# Tuning a minibinder against a sigma-70 domain protein

The target is a bacterial RNA polymerase sigma-70 domain-containing protein.

Target sequence: MQSFPKPLSAKEEKECIARCRAGDLEARNCLIEKNLRLVAYIAKKYNMGDKDMDDLISIGTIGLIKGIDTFDDTKNIRLATYAARCIDKSRQRFGSIAADNYPNLV

Starting minibinder: SIFAEFSKEFNELLAEFGKSKDEEERRKILKKMFKVFKKSVKELFKRGDDDDDDDDDDDEMIRILIKFAQILFVALDEFERAEKRRKR

The predicted pose of the binder on its target:
Amino acid sequence: MQSFPKPLSAKEEKECIARCRAGDLEARNCLIEKNLRLVAYIAKKYNMGDKDMDDLISIGTIGLIKGIDTFDDTKNIRLATYAARCIDKSRQRFGSIAADNYPNLV
Amino acid sequence: SIFAEFSKEFNELLAEFGKSKDEEERRKILKKMFKVFKKSVKELFKRGDDDDDDDDDDDEMIRILIKFAQILFVALDEFERAEKRRKR
């Protein structure tokens, strides 16, 4: 049972996000903690053996936190679905910096 | 604690990043900041596997990680913009 689908219902998630936006730090920490395991899961899923897993997790964590801050819960989409897109965009855009390939891109 | 050490190191690097005018130096500082962030994330996952008795420590660590992530995102976005100019 290492899957991410069990922590919160969609209704519970929406309520937790509303508390987070109102400044409830426990709700924000809870959202981040539950989705950190999602970051690790997605990093492992997309790691084809060539990349440092710590790099992928770290870049994914940056994307996750930005995603939680920008998530629009009025669009009837689960946070995990949106977060997965943010994690993947962060990986694609910034993966070379995390892998020390940044000088090659400049 | 180890997270206090990470926070101190990150804040010192952030100050250097803000004072630097040379793009190559800013790039090097950003890589160092990212390495500190990686250590912090690794420690968060390590503590989450062992025990939950120290909830206050976890809350402080997550607050530090959020601060680091927001700053790193802005810096990464700046470097992405520079790459877009090279494509044109």

All structures and binding outcomes here are computed predictions, with no laboratory measurement behind them.

## K31F+F37Q

The K31F+F37Q candidate underperforms the starting design by a wide margin in silico and is dropped. In the binder's second helix, Lys31 only brushes target Tyr102 and Pro103, whereas Phe37 rests against target Ser58, Thr61 and Ile62. The mutant cannot be placed reliably on the target. Losing the ring at position 37 is a plausible cause, but the effects of the two mutations cannot be separated.

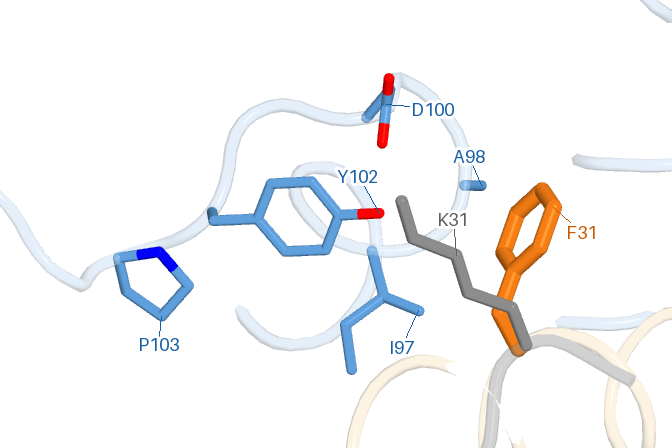
K31F, with the old side chain in gray, the new one in orange, and target residues including Tyr102 and Pro103 in blue. Dashes in these pictures mark polar contacts in a single prediction; some don't hold up in repeat predictions, and the text doesn't count them.

## F73L

F73L leaves computed binding about level, so the starting design remains the current lead. Phe73, in the binder's third helix, lies against target Ile62, Lys66 and Phe94. The smaller leucine no longer reaches Phe94, and binder Leu72 loses target Ile62. New contacts from binder Leu30 and Lys31 to target Ile97, and from binder Leu76 to target Arg93, may compensate.

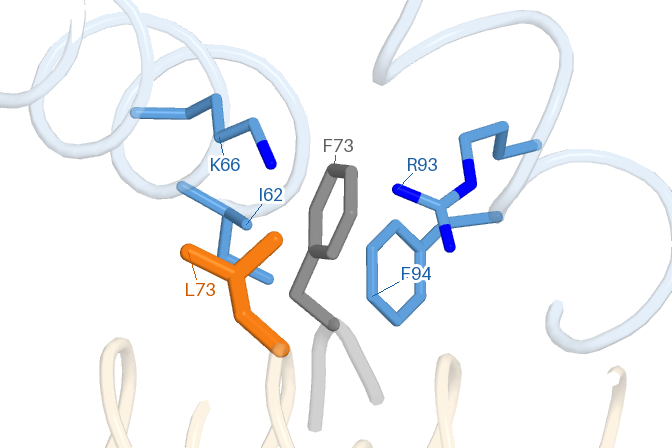
F73L beside target Ile62, Lys66, Arg93 and Phe94.

## E80M

E80M is expected neither to help nor to hurt, and is not kept. Glu80, in the binder's third helix, touches target Arg93 and Phe94 and forms a salt bridge with the arginine. Methionine retains only the Phe94 contact. The ion pair therefore seems to add little net benefit, as is common where water competes for charged groups.

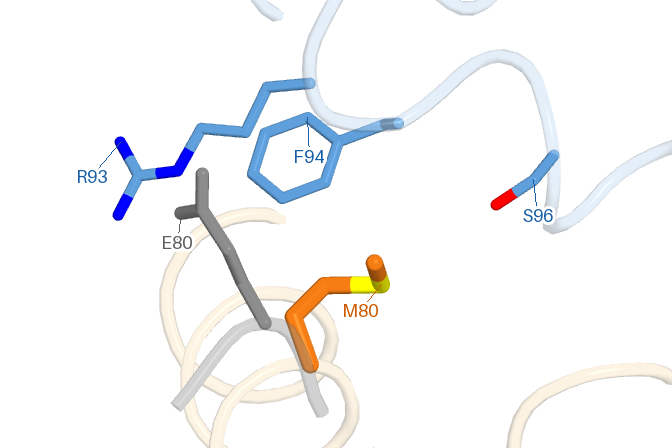
E80M with target Arg93, Phe94 and Ser96.

## L72F+F73Y

Computed binding goes down with L72F+F73Y, and the pair is set aside. In the binder's third helix, Phe72 keeps leucine's contact with target Ile62 and also reaches target Phe94. Its neighbor Tyr73 holds Ile62 but gives up target Lys66 and Phe94, while binder Phe34 loses target Ala98. The adjacent aromatic rings may be competing for the same surface.

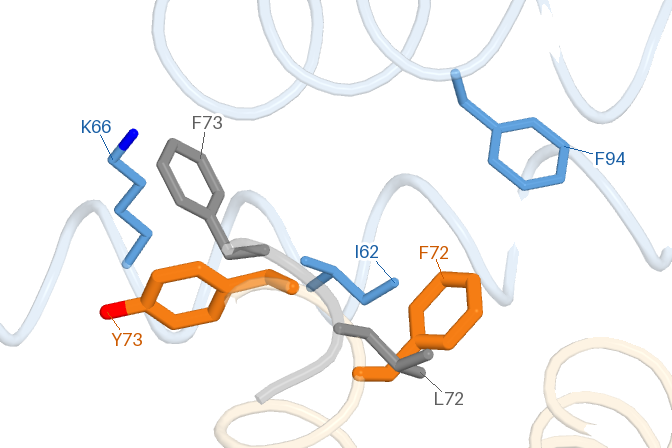
L72F+F73Y next to target Ile62, Lys66 and Phe94.

## D58N+A69F+E80R

D58N+A69F+E80R is expected to hurt severely and is discarded. Of these positions in the binder's third helix, Asp58 has no lasting target contact, Ala69 sits against target Ile62 and Ile65, and Glu80 pairs with target Arg93. Phenylalanine may be too bulky for alanine's place, and arginine could repel Arg93. No dependable bound structure emerges, so neither explanation can be singled out.

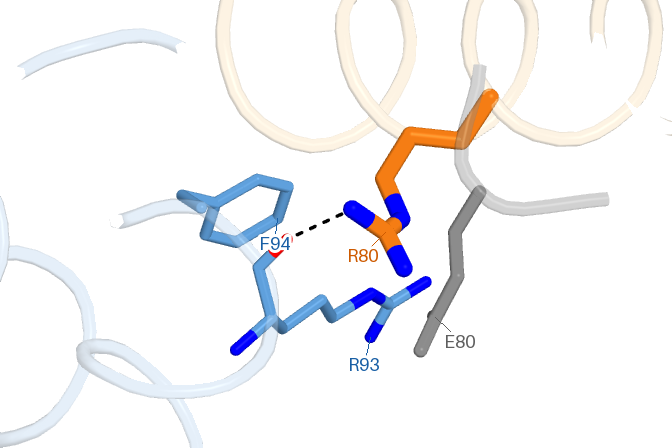
E80R with target Arg93 and Phe94.

## L76R

With L76R, computed binding falls sharply, and the current lead stands. Leu76, in the binder's third helix, nestles against the nonpolar target residues Phe94 and Ile97. Arginine here is enough to leave the binding mode unresolved, probably because covering a charged group with a hydrophobic surface costs it its hydration.

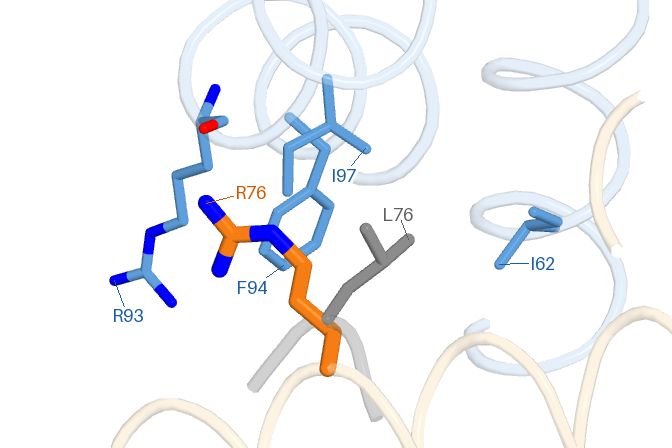
L76R laid onto the earlier design's pose, with target Ile62, Arg93, Phe94 and Ile97.

## R86I

The R86I candidate roughly matches the current lead in silico and is not adopted. Position 86 lies near the end of the binder's third helix, where neither arginine nor isoleucine makes lasting contact with the target.

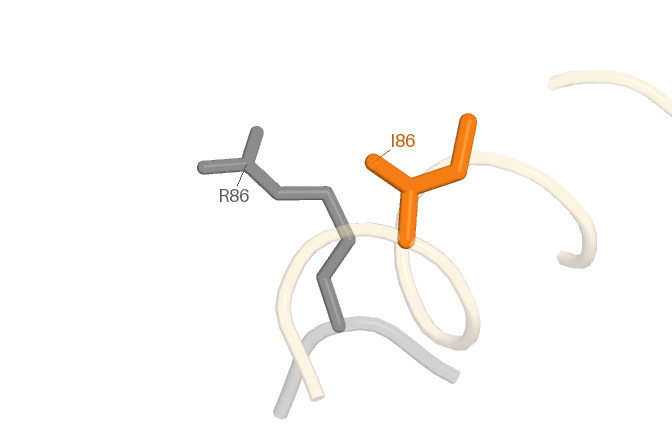
R86I, with the old binder laid onto the new pose and no target residue near enough to draw.

## F37H

F37H outperforms the starting design in silico and becomes the current lead. In the binder's second helix, Phe37 lies over target Ser58, Thr61 and Ile62 without offering a polar partner. Histidine stays against Ser58 and hydrogen-bonds to that residue's backbone and to Thr61. A ring that can also form hydrogen bonds appears better suited to this partly polar stretch of target helix.

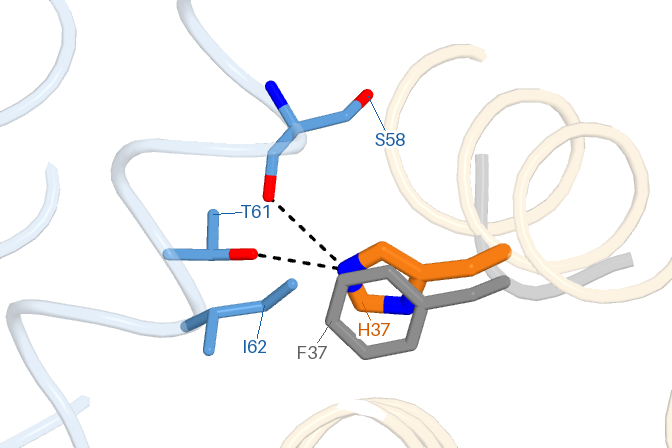
F37H against target Ser58, Thr61 and Ile62.

## F34R

F34R makes little difference to computed binding and is not retained. Phe34, in the binder's second helix, covers target Ser58, Ile59, Ile62 and Ala98. Arginine keeps Ile59, forms a salt bridge with target Asp55, and hydrogen-bonds to the target backbone at Phe94, Gly95 and Ile97.

Meanwhile, binder Lys38 loses its own bridge to Asp55, and binder His37 trades its earlier hydrogen bonding for a bond to the target's Ser58 side chain. The gains and losses seem to cancel.

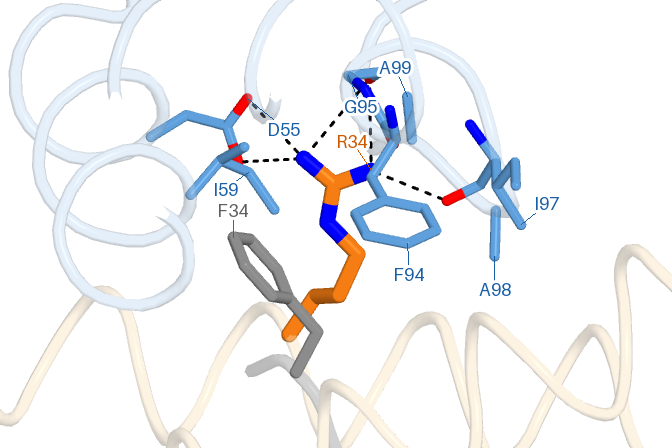
F34R among target residues including Asp55, Ile59, Phe94, Gly95 and Ile97.

## F3A

Computed binding goes up with F3A, which joins F37H in the current lead. Neither side chain at this site in the binder's first helix engages the target. Elsewhere, binder Leu65 meets target Ile65 and binder Gln70 hydrogen-bonds to target Asp69, while binder His37 loses its bond to the backbone of target Ser58. The effect is presumably indirect, and the contacts do not clearly explain it.

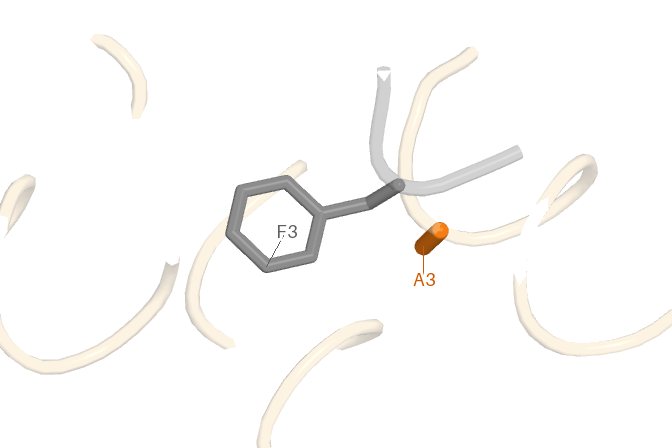
F3A, with no target residue close enough to show.

## F34R+L44H+I62L

F34R+L44H+I62L is expected to help, and all three mutations enter the current lead. In the binder's second helix, Arg34 replaces phenylalanine's largely nonpolar contacts with salt bridges to target Asp52 and Asp55 and contact with target Tyr102. Binder Leu44 grazes target Leu36, whereas His44 grazes target Ser3. In the third helix, binder Leu62 keeps isoleucine's contact with target Glu33 but exchanges target Asn29 for Phe4 and Pro5.

The binder also shifts, its Arg27 gaining a hydrogen bond to target Asn101 and its Lys38 a salt bridge to target Asp54. Since F34R alone is neutral in an earlier background, the gain can be assigned only to the set.

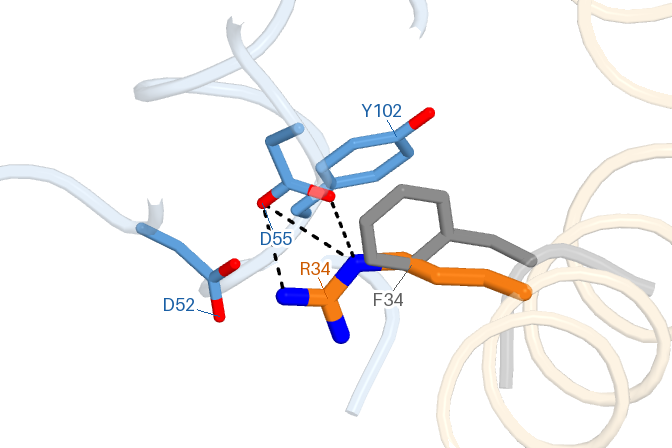
F34R with target Asp52, Asp55 and Tyr102, the old binder laid onto the new pose.

## K42R

K42R performs on a par with the current lead in silico and is left out. The mutation conserves a positive charge in the binder's second helix, and in this pose neither side chain holds a target contact. Binder Arg27 loses its hydrogen bond to target Asn101 at no evident cost.

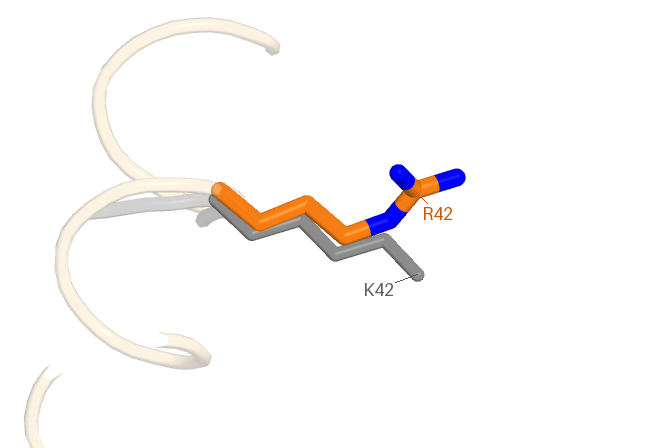
K42R, with no target residue within drawing distance.

## K19A+L76Q+A82F

The K19A+L76Q+A82F candidate underperforms in silico and is rejected. Binder positions 19 and 82, in the first and third helices, have no stable target contact before or after. Binder Leu76 touches target Phe94 and Ala98, but glutamine keeps only Phe94. The pose moves, and binder Arg34 and Lys38 lose their respective bridges to target Asp52 and Asp54. A polar residue at position 76 is the likeliest cause, given L76R, though the other mutations may contribute.

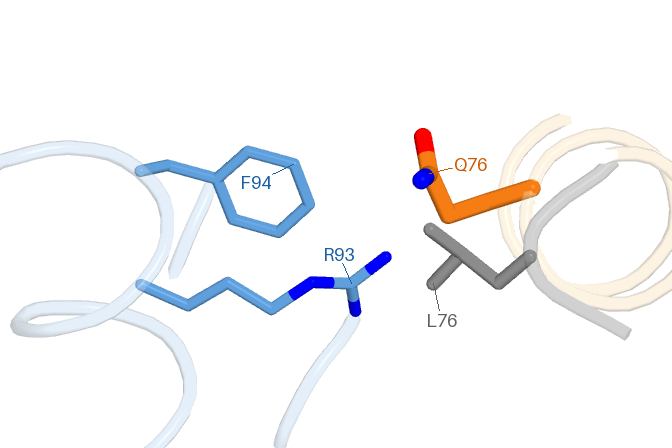
L76Q near target Arg93 and Phe94, the old binder laid onto the new pose.

## F68E+F73M+L76R

Computed binding drops steeply with F68E+F73M+L76R, leaving the current lead unchanged. In the binder's third helix, Phe68 contacts target Ser58, Phe73 contacts target Ile62, Lys66 and Phe94, and Leu76 contacts target Phe94 and Ala98. With charges introduced on this nonpolar face, no trustworthy complex is predicted. L76R is very damaging by itself in the starting design and may suffice to explain the result.

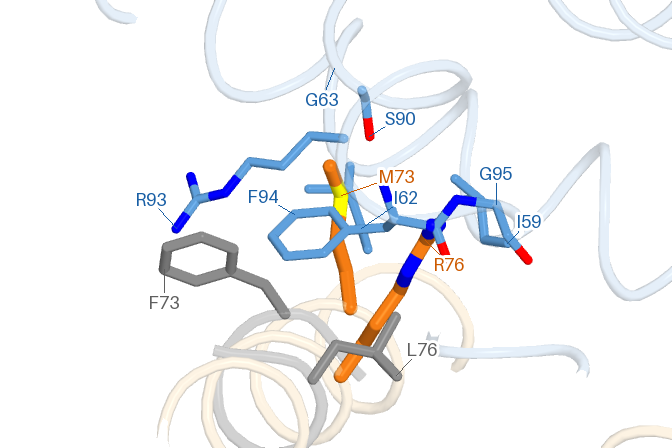
F73M+L76R laid onto the earlier design's pose, with target residues including Ile59, Ile62, Arg93 and Phe94.

## Q70D+F73Y

Q70D+F73Y has no appreciable effect on computed binding and is not carried forward. In the binder's third helix, Gln70 only skims target Arg28 and Ile65. Aspartate forms a salt bridge with Arg28 but also approaches target Asp69, so attraction and repulsion may balance.

Binder Tyr73 preserves phenylalanine's contacts with target Ile62, Lys66 and Phe94. This suggests that the earlier loss with L72F+F73Y owes more to Phe72, or to the pairing, than to tyrosine itself.

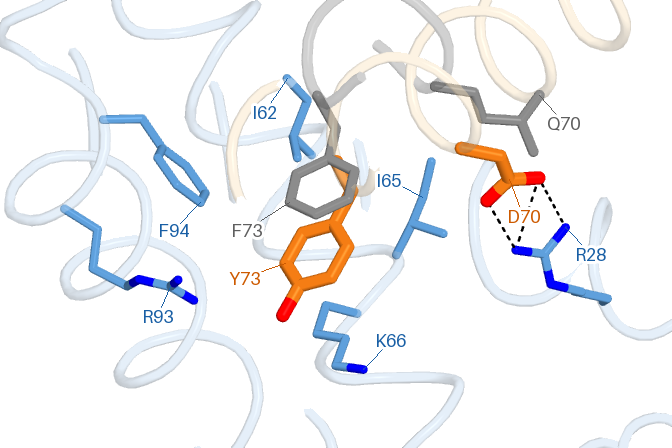
Q70D+F73Y with target residues including Arg28, Ile62, Ile65, Lys66 and Phe94.

## K38A+G48R

K38A+G48R outperforms the current lead in silico and replaces it. Both sites are in the binder's second helix. Lys38 forms salt bridges with target Asp52 and Asp54, which alanine gives up while fitting against target Asp54 and Ile57. Binder Gly48 has no regular partner, but arginine reaches target Glu33 to form an ion pair.

As the binder resettles, its Lys31 pairs with target Asp55, and its Arg34 leaves target Asp52 to lie along Ser58 and Ile59. The benefit could come from the new ion pairs, a closer fit around alanine, or both.

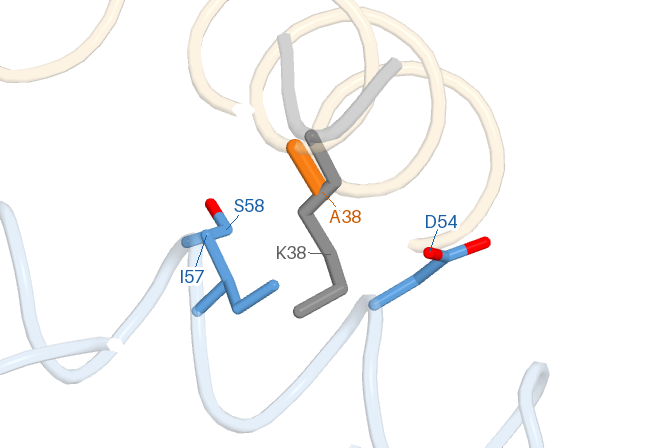
K38A beside target Asp54, Ile57 and Ser58, the old binder laid onto the new pose.

## M61L+L65V

Computed binding holds steady with M61L+L65V, and neither mutation is kept. In the binder's third helix, position 61 makes no persistent target contact with either side chain. Binder Leu65 leans on target Leu36, whereas the shorter valine just reaches target Thr61. That Leu36 contact appears dispensable in this setting.

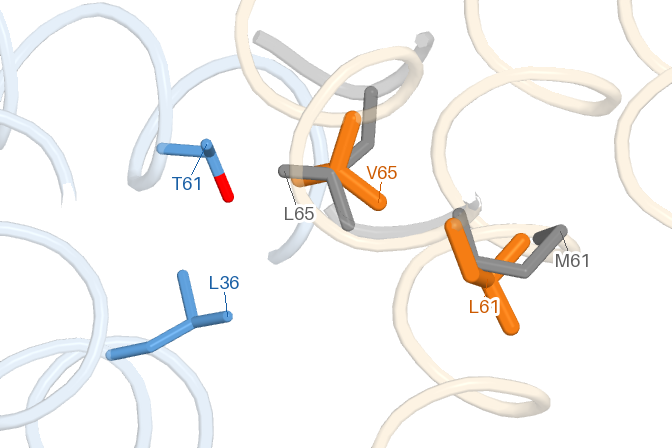
M61L+L65V with target Leu36 and Thr61.

## F3A+F34R+F37H+K38A+L44H+G48R+I62L

The best design overall combines these mutations. It far outperforms the starting minibinder in silico, and its interface is predicted with confidence.

Final sequence: SIAAEFSKEFNELLAEFGKSKDEEERRKILKKMRKVHAKSVKEHFKRRDDDDDDDDDDDEMLRILIKFAQILFVALDEFERAEKRRKR

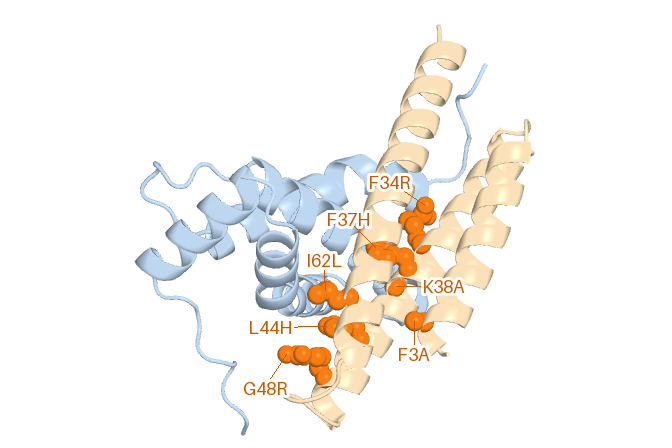
The whole final complex, with the target in pale blue, the binder in pale orange, and side chains that differ from the start as orange spheres.

## What this target wants from a binder

The predictions favor a nonpolar face on the binder's third helix. Leu76, against target Phe94 and Ile97, is the clearest case, since every candidate with arginine or glutamine there fares worse. Binder position 73 accepts phenylalanine, leucine or tyrosine over target Ile62 and Lys66, while position 69 is probably best kept small. From the second helix, binder Val41 and Phe45 add nonpolar contact around target Leu36, though no mutation tests them.

Elsewhere on the second helix, the predictions favor matched polar groups. Binder His37, hydrogen-bonded to target Ser58, has the support of a single mutation. Other preferences emerge only in combinations: binder Arg34 facing target Asp55, a small Ala38 against target Asp54 and Ile57, and His44 and Arg48 facing target Glu33. Away from the interface, alanine is favored over phenylalanine at binder position 3, for reasons that remain unclear.

The predictions argue against placing charge on the third helix's nonpolar face and, less certainly, against adding aromatic bulk at binder positions 69 and 72. They also do not reward every salt bridge: removing the one at binder Glu80, or adding one at Asp70 alongside F73Y, leaves computed binding about the same.